# Exploring a nanobody's interface with a carrier domain

The target is a carrier domain-containing protein, possibly just one domain of it: MQQRIQEFVIAALAEMNYDTDEVTGDTDLGPAGLDLESLALAELSVQVEDEYGIKFEVEEMESTALMTLDQFTADVARRVAANSAAATAGTAA

The starting binder is a nanobody: QLQLVESGGGLVQAGGSMRLSCAASRNIINFIMGWHRQAPGKQRELVAKINGDRTYYADSVKGRFTISRDNTKNTVYLQMNSLKVEDTAVYYCAAVDLDTGPLYWGQGTQVTVSS

Predicted complex (target, then binder):
């Protein structure tokens, strides 16, 4: 799951004209690495939301800029899993 | 839930030093911890972060600021040396929970550097 999410994210970054030739799981998405600008973070978030059926809150784009690629893709994987679990728990409330 | 409380801010003369502290309400071992700042009329910017054993510093503070973490005290520090008037801002502690994903912010502490 996470490996497929990573491949999707790398492809999206390449479509946005970021140089992905040296991108690894350890590559920072923020100023320590790729330094994704606000528009790119928003576009990436939308593409991930559409592909995996998840939702990012506004503040969560800021957390993405603190993560490495591995951390971000793990976060997406957790949200996909938690979205299914949360839907079950949320209907109980 | 995580609460973050900053302390150590205040007024300091240019060239001076100051240490900020951020006390977390629980264990921060599996968090990315960071310091951001926001000067009046400017966007909030990342100043420093610690992610595992890796650190990052903005170019504007590199060599002058040091982030450190004491997991036994659930506390993150920002040692600020050779302070400049341009460092004047509200400094915010931030935390990303790598287990659950949420981003947490402290309320901020004012740092004012006078010339």
């Amino acid at each position: 799951m996470q490996q497929r999410i990573q491949e999707f994210v790398i492809a999206a970054l390449a479509e946005m004209n970021y140089d992905t030739d040296e991108v690894t799981g350890d590559t920072d998405l923020g100023p320590a690495g790729l330094d994704l600008e606000s528009l790119a973070l928003a576009e990436l978030s939308v593409q991930v939301e559409d592909e995996y059926g998840i939702k990012f809150e506004v503040e969560e784009m800021e957390s993405t800029a603190l993560m490495t690629l591995d951390q971000f893709t793990a976060d997406v994987a957790r949200r996909v899993a938690a979205n299914s679990a949360a839907a079950t728990a949320g209907t109980a409330a | 839930q995580l609460q973050l409380v900053e302390s150590g801010g205040g007024l300091v003369q240019a060239g001076g030093s100051m240490r900020l502290s951020c006390a977390a309400s629980r264990n921060i071992i599996n968090f990315i911890m960071g310091w951001h700042r926001q000067a009046p009329g400017k966007q909030r910017e990342l100043v420093a972060k610690i992610n595992g054993d890796r650190t990052y510093y903005a170019d504007s503070v590199k060599g002058r600021f040091t982030i450190s973490r004491d997991n036994t005290k659930n506390t993150v520090y920002l040692q600020m040396n050779s302070l400049k008037v341009e460092d004047t801002a509200v400094y915010y502690c931030a935390a990303v929970d790598l287990d659950t994903g949420p981003l947490y912010w402290g309320q901020g502490t004012q740092v004012t550097v006078s010339s």

The site combines helical and loop residues of the target. Hydrophobic Leu66 and Met67 lie among polar Ser63 and Gln71, acidic Glu59, Glu60 and Glu62, and basic Arg78 and Arg79. A loop adds Asp26, Asp28, Pro31 and Ala32. The nanobody meets this surface with its three variable loops (CDRs) and part of its framework.

Structures and outcomes here all come from computer prediction, not from an assay. Each design mutates the current lead, the best sequence so far, and is compared with it. Numbering is sequential along each chain, not by an antibody scheme.

## 1. Ile32→Phe

Ile32, in the binder's CDR1, rests against the target's Leu66 and Met67. Replacing it with phenylalanine is predicted to diminish binding. The variant cannot be placed reliably on the target, so its contacts are unknown, but a flat ring may suit this patch less well than isoleucine's shape.

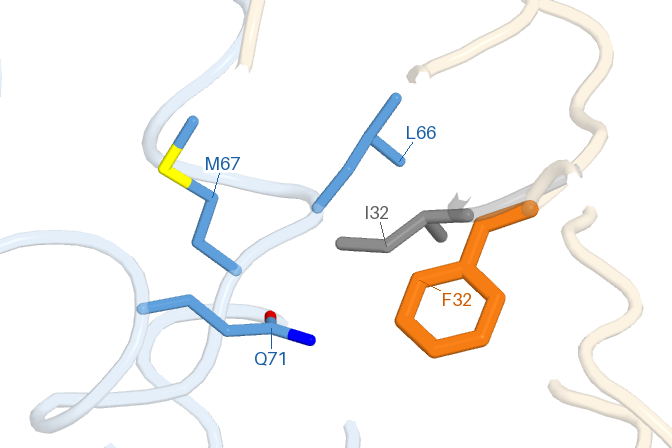
Ile32→Phe near Leu66, Met67 and Gln71, with the old side chain gray, the new one orange and target residues blue. Dashes in these pictures mark polar contacts in a single prediction; the text goes by what most predictions agree on, which may be fewer bonds.

## 2. Asp53→Gly

Asp53, in CDR2, has no consistent contact with the target. With glycine, computed binding is about the same, and the mutation is not kept. Glycine finds no partner either, while the binder's neighboring Arg54 loses its salt bridge to target Asp26, suggesting that this bridge contributes little.

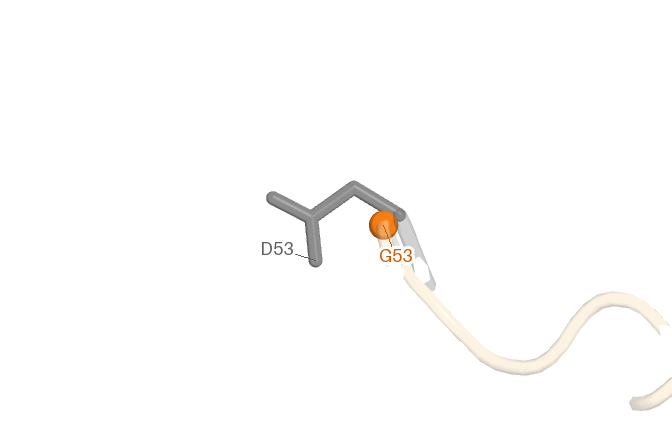
Asp53→Gly, with no target residue close enough to draw.

## 3. Tyr56→Trp

Tyr56 of CDR2 lies against the target loop at Pro31 and Ala32. Tryptophan leaves predicted binding essentially unchanged, so tyrosine stays. The larger ring touches the same residues, and either aromatic face probably covers them adequately.

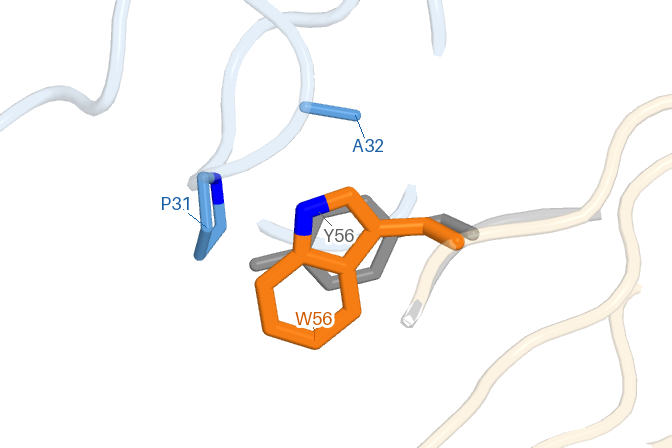
Tyr56→Trp beside target Pro31 and Ala32.

## 4. Asn51→Ala

Asn51, also in CDR2, hydrogen-bonds to the target's Gln71. Computed binding goes down with alanine. No dependable pose emerges, but a methyl group cannot make that bond, which may be part of the cost.

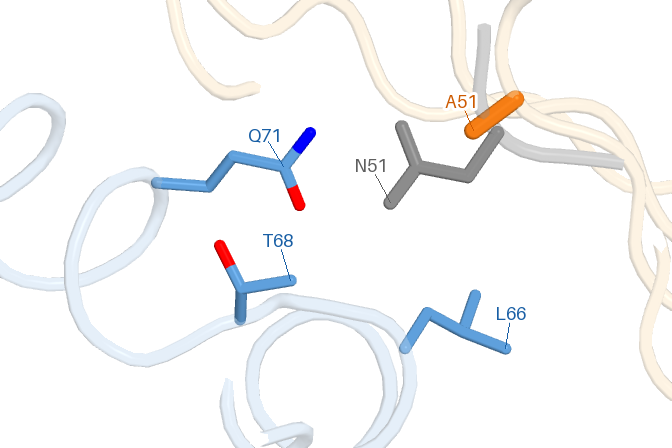
Asn51→Ala laid onto the current lead's pose, with target Leu66, Thr68 and Gln71.

## 5. Ile32→Tyr

Tyrosine replaces the CDR1 isoleucine that touches target Leu66 and Met67. Predicted binding falls. The binder's placement becomes uncertain, and adding a hydroxyl apparently does not make a ring suitable here.

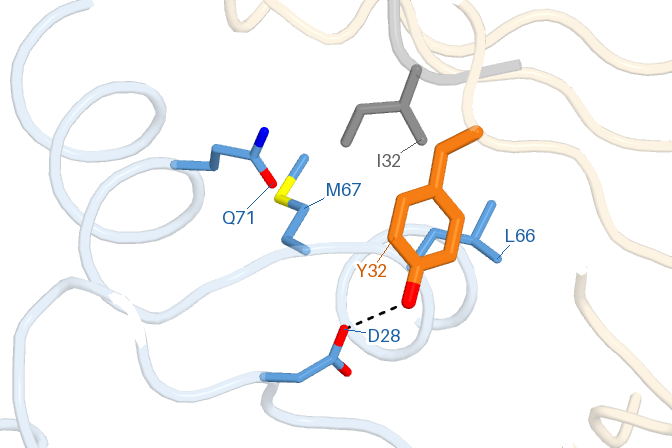
Ile32→Tyr with target Asp28, Leu66, Met67 and Gln71.

## 6. Asp99→Glu

In CDR3, Asp99 makes a backbone hydrogen bond to target Arg78. Lengthening it to glutamate makes little difference to computed binding, and the starting design remains the current lead. The bond persists, as seems reasonable for a contact that runs through the backbone.

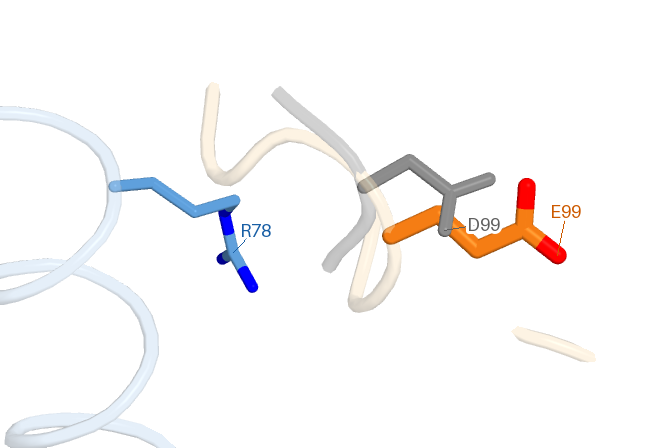
Asp99→Glu next to target Arg78.

## 7. Phe31→Asp

Phe31, in CDR1, makes no lasting contact with the target. Aspartate here is predicted to boost binding, and this design becomes the current lead. Asp31 has no regular partner either, so direct contacts do not explain the gain. Exchanging a hydrophobic ring for a small charged group might influence how the loop sits.

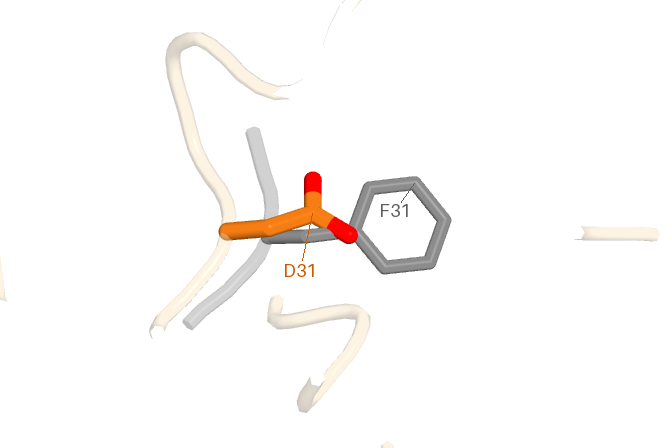
Phe31→Asp, with no target residue near enough to show.

## 8. Ile32→Leu

With Asp31 carried forward, the binder's Ile32 still meets target Leu66 and Met67. Changing it to leucine sends computed binding sharply down, leaving no trustworthy pose. Leucine has the same size and similar hydrophobicity, so the position of the branch seems to matter.

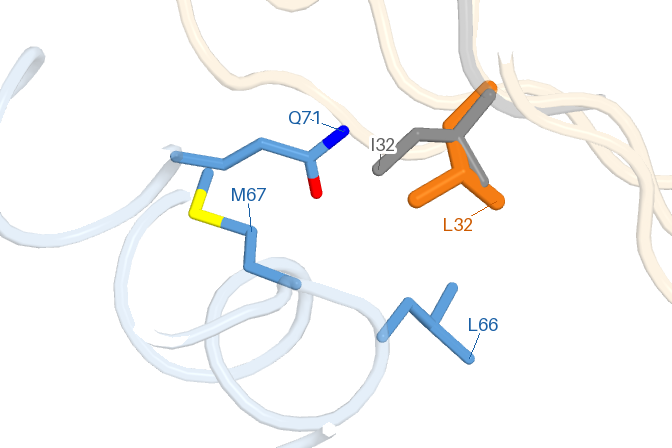
Ile32→Leu with target Leu66, Met67 and Gln71.

## 9. Val96→Phe

Val96 of CDR3 nestles against the target's Ser63 and Leu66. Phenylalanine is predicted to diminish binding greatly. The new contacts cannot be read with confidence, but the ring may need more room than the target helix allows.

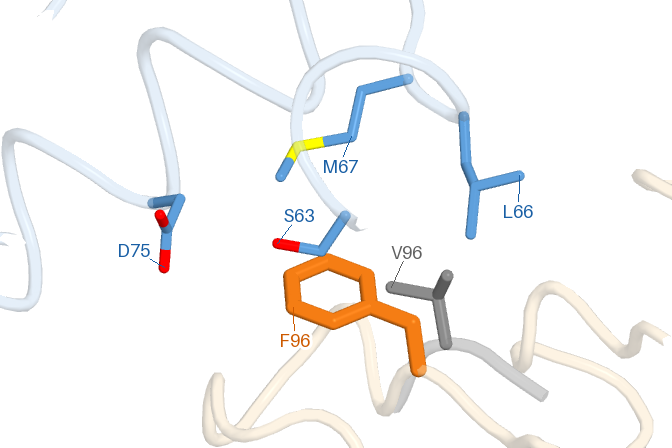
Val96→Phe among target Ser63, Leu66, Met67 and Asp75.

## 10. Gly101→Leu

In the current lead, Gly101 of CDR3 forms a backbone hydrogen bond with target Ser63. Leucine lowers computed binding, and the arrangement of the complex becomes doubtful. Having no side chain may let glycine bend the loop or approach the helix in a way leucine cannot.

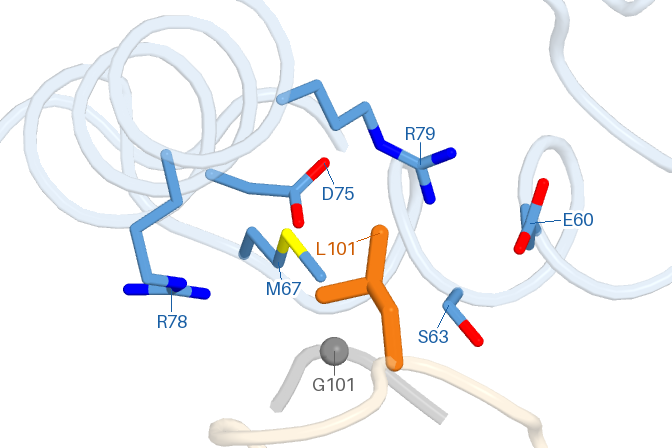
Gly101→Leu with target residues including Ser63, Met67, Arg78 and Arg79.

## 11. Ile32→Val

Valine trims one carbon from the binder's Ile32, which leans on target Leu66 and Met67. Predicted binding drops steeply, with no reliable placement. Valine keeps the branch next to the backbone, so isoleucine's reach appears to count as well.

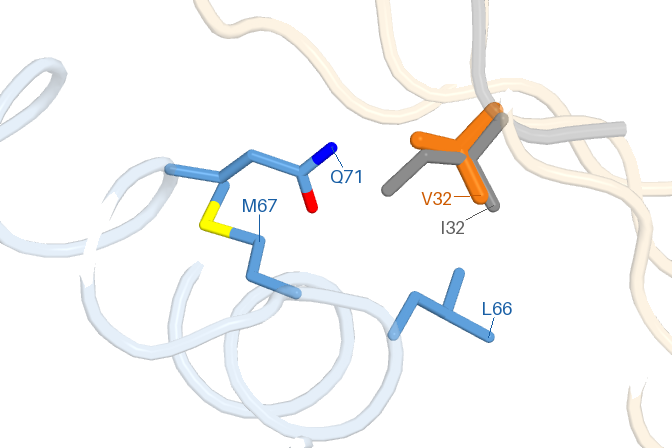
Ile32→Val near target Leu66, Met67 and Gln71.

## 12. Asn51→Ser

Serine puts a shorter polar group in place of the binder's Asn51, the hydrogen-bond partner of target Gln71. Computed binding goes down. Yet Ser51 still bonds to Gln71, and the binder gains packing from Ile32 onto Gln71 and from His36 onto Leu66. These contacts do not account for the loss, though asparagine's particular geometry may matter.

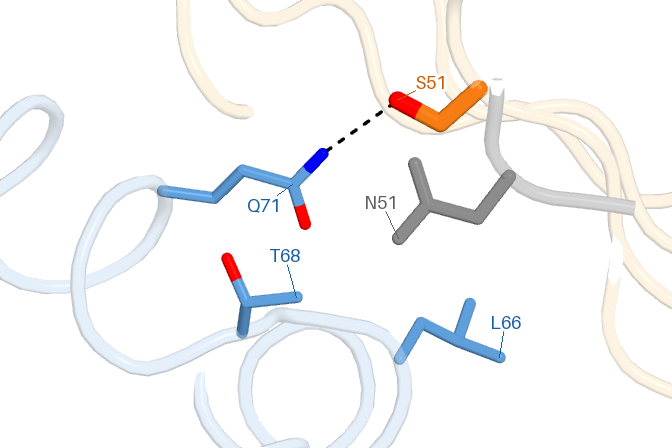
Asn51→Ser beside target Leu66, Thr68 and Gln71.

## 13. Asn51→Leu

Here the CDR2 asparagine that bonds to target Gln71 becomes leucine, similar in size but nonpolar. The result is a large fall in predicted binding. The pose is unresolved; a likely difficulty is that leucine matches neither the amide's flat shape nor its hydrogen bonding.

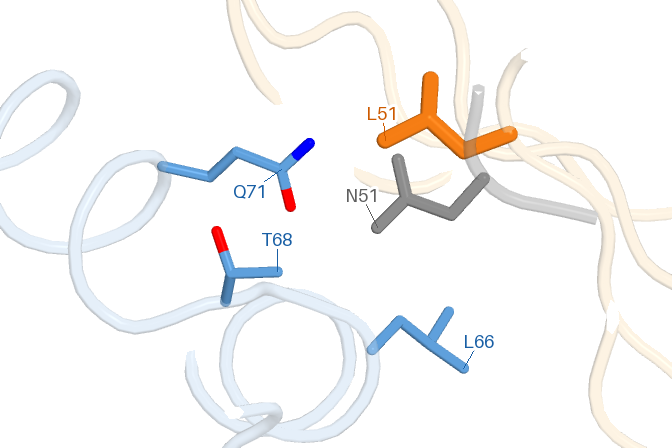
Asn51→Leu superimposed on the current lead's pose, with target Leu66, Thr68 and Gln71.

## 14. Leu103→Asn

Leu103, in CDR3, sits against target Glu62 and Ser63. Asparagine is predicted to diminish binding severely, and no convincing complex results. Even polar target residues offer carbon surfaces, which leucine probably covers better than an amide that prefers water.

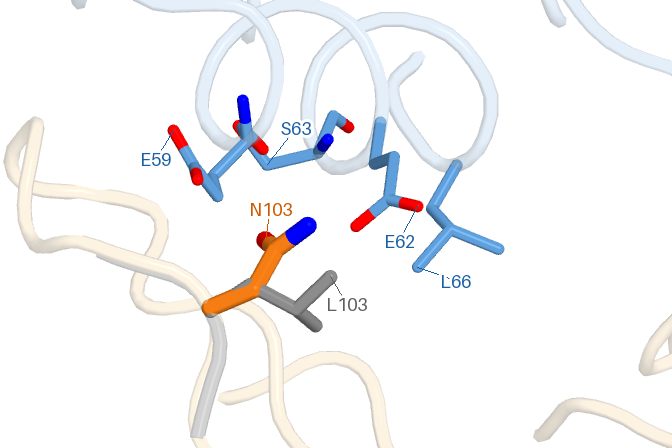
Leu103→Asn laid onto the current lead's pose, with target Glu59, Glu62, Ser63 and Leu66.

## 15. Tyr56→Asn

The ring of the binder's Tyr56 spans target Pro31 and Ala32. With asparagine, computed binding declines. Asn56 reaches Ala32 but loses Pro31. Since tryptophan keeps both and is tolerated, a broad face against the proline looks useful.

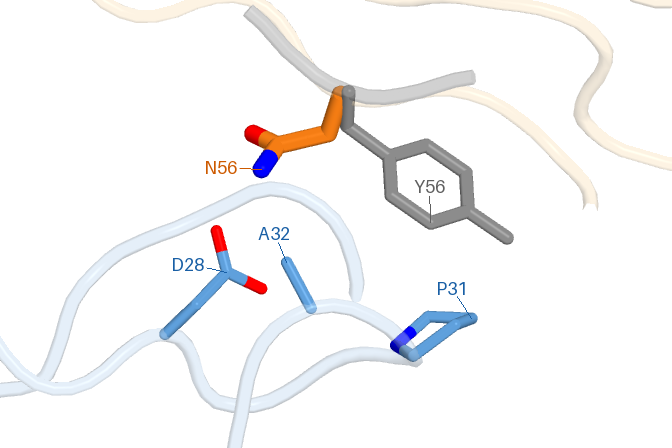
Tyr56→Asn with target Asp28, Pro31 and Ala32.

## 16. Asn51→Thr

Threonine, polar and branched, replaces the CDR2 amide that bonds to target Gln71. Computed binding goes far down, and the pose is too uncertain to interpret. As with serine, a short hydroxyl side chain seems a poor substitute, and the branch may add crowding.

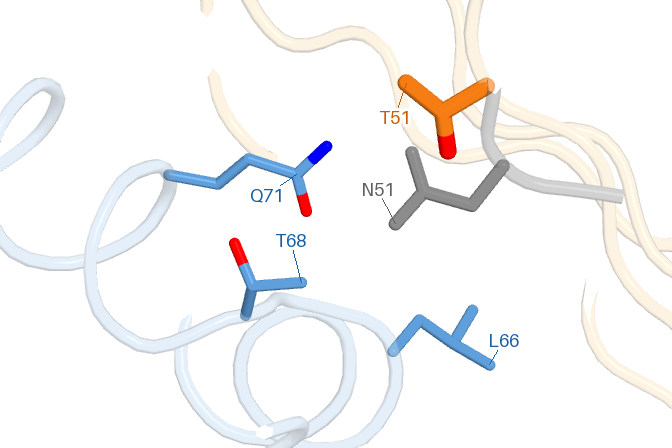
Asn51→Thr near target Leu66, Thr68 and Gln71.

## 17. Ile32→His

Histidine takes the place of the binder's Ile32, which contacts target Leu66 and Met67. Predicted binding suffers heavily. There is no firm pose to inspect, but a polar ring plausibly lacks both the shape and the hydrophobicity that this patch favors.

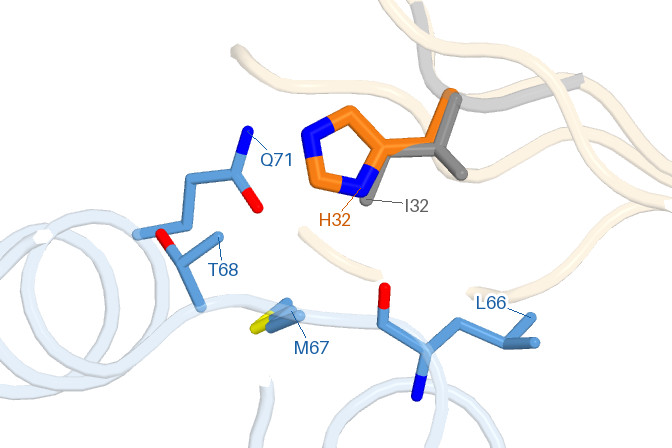
Ile32→His overlaid on the current lead's pose, with target Leu66, Met67, Thr68 and Gln71.

## 18. Arg54→Asn

Arg54 of CDR2 lies along target Asp26, forming a salt bridge with it and a hydrogen bond to its backbone. Computed binding holds roughly level with asparagine, and the current lead stands. Asn54 keeps none of those contacts, so they seem dispensable, perhaps because water competes well for such charged groups.

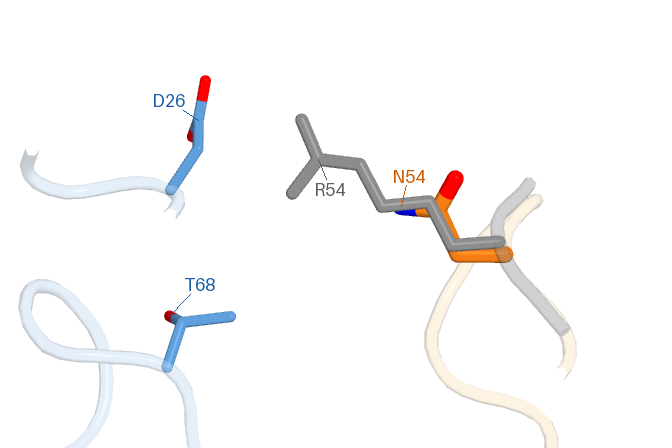
Arg54→Asn with target Asp26 and Thr68.

## 19. Pro102→Lys

Pro102, in CDR3, has no stable contact with the target. Lysine is predicted to boost binding greatly, making this design the current lead. Lys102 only grazes target Glu60, too little to explain the gain alone. Its positive charge may suit the acidic stretch there, or removing proline may free the loop; this mutation cannot separate the two.

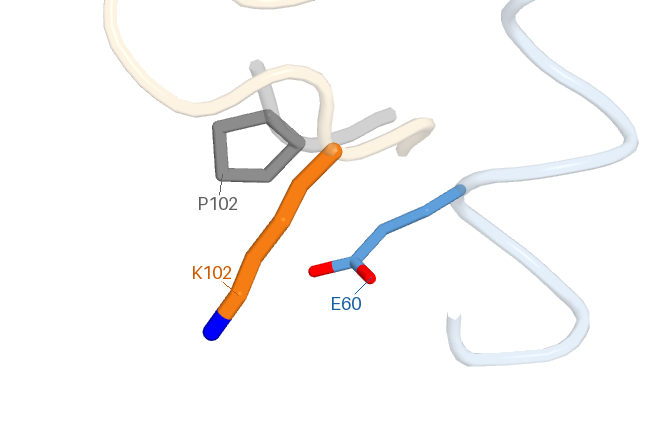
Pro102→Lys near target Glu60.

## The resulting nanobody

The best design overall carries Phe31→Asp/Pro102→Lys: QLQLVESGGGLVQAGGSMRLSCAASRNIINDIMGWHRQAPGKQRELVAKINGDRTYYADSVKGRFTISRDNTKNTVYLQMNSLKVEDTAVYYCAAVDLDTGKLYWGQGTQVTVSS

Its computed binding is far better than the starting design's, and its interface is predicted with moderate confidence.

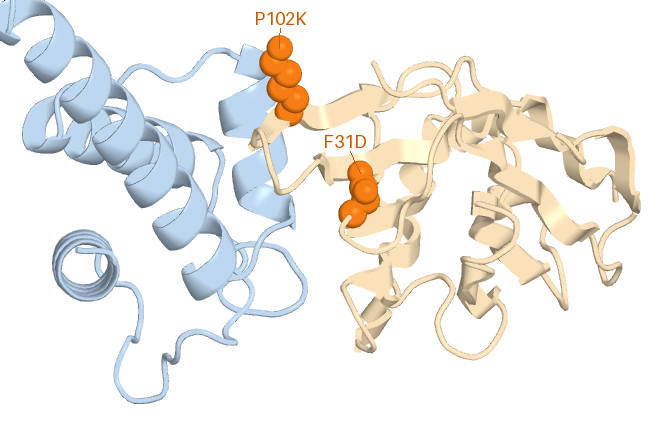
The whole complex, with the target pale blue, the binder pale orange and the Phe31→Asp/Pro102→Lys side chains as orange spheres.

## What this target wants

The predictions favor closely fitted aliphatic side chains on the binder: Ile32 against target Met67, Val96 against Ser63 and Leu66, and Leu103 against Glu62. They also favor Asn51 facing target Gln71, an aromatic ring at position 56 over Pro31 and Ala32, and Gly101 beside Ser63.

The binder's Leu46 and Lys49 both touch target Leu66, Lys49 pairs with Asp28, and Leu98 and Thr100 make backbone bonds to Arg78 and Arg79, respectively. None of these binder positions is mutated here, so their importance is untested.

The changes to avoid on the binder, by these predictions, are reshaping Ile32 or Asn51 even conservatively, adding bulk at 96 or 101, and putting a small polar residue at 56 or 103. Positions 53, 54 and 99 tolerate the replacements tried. The computed gains come from Asp31 and Lys102, charged residues that make little or no contact themselves but sit directly beside the residues that carry the interface.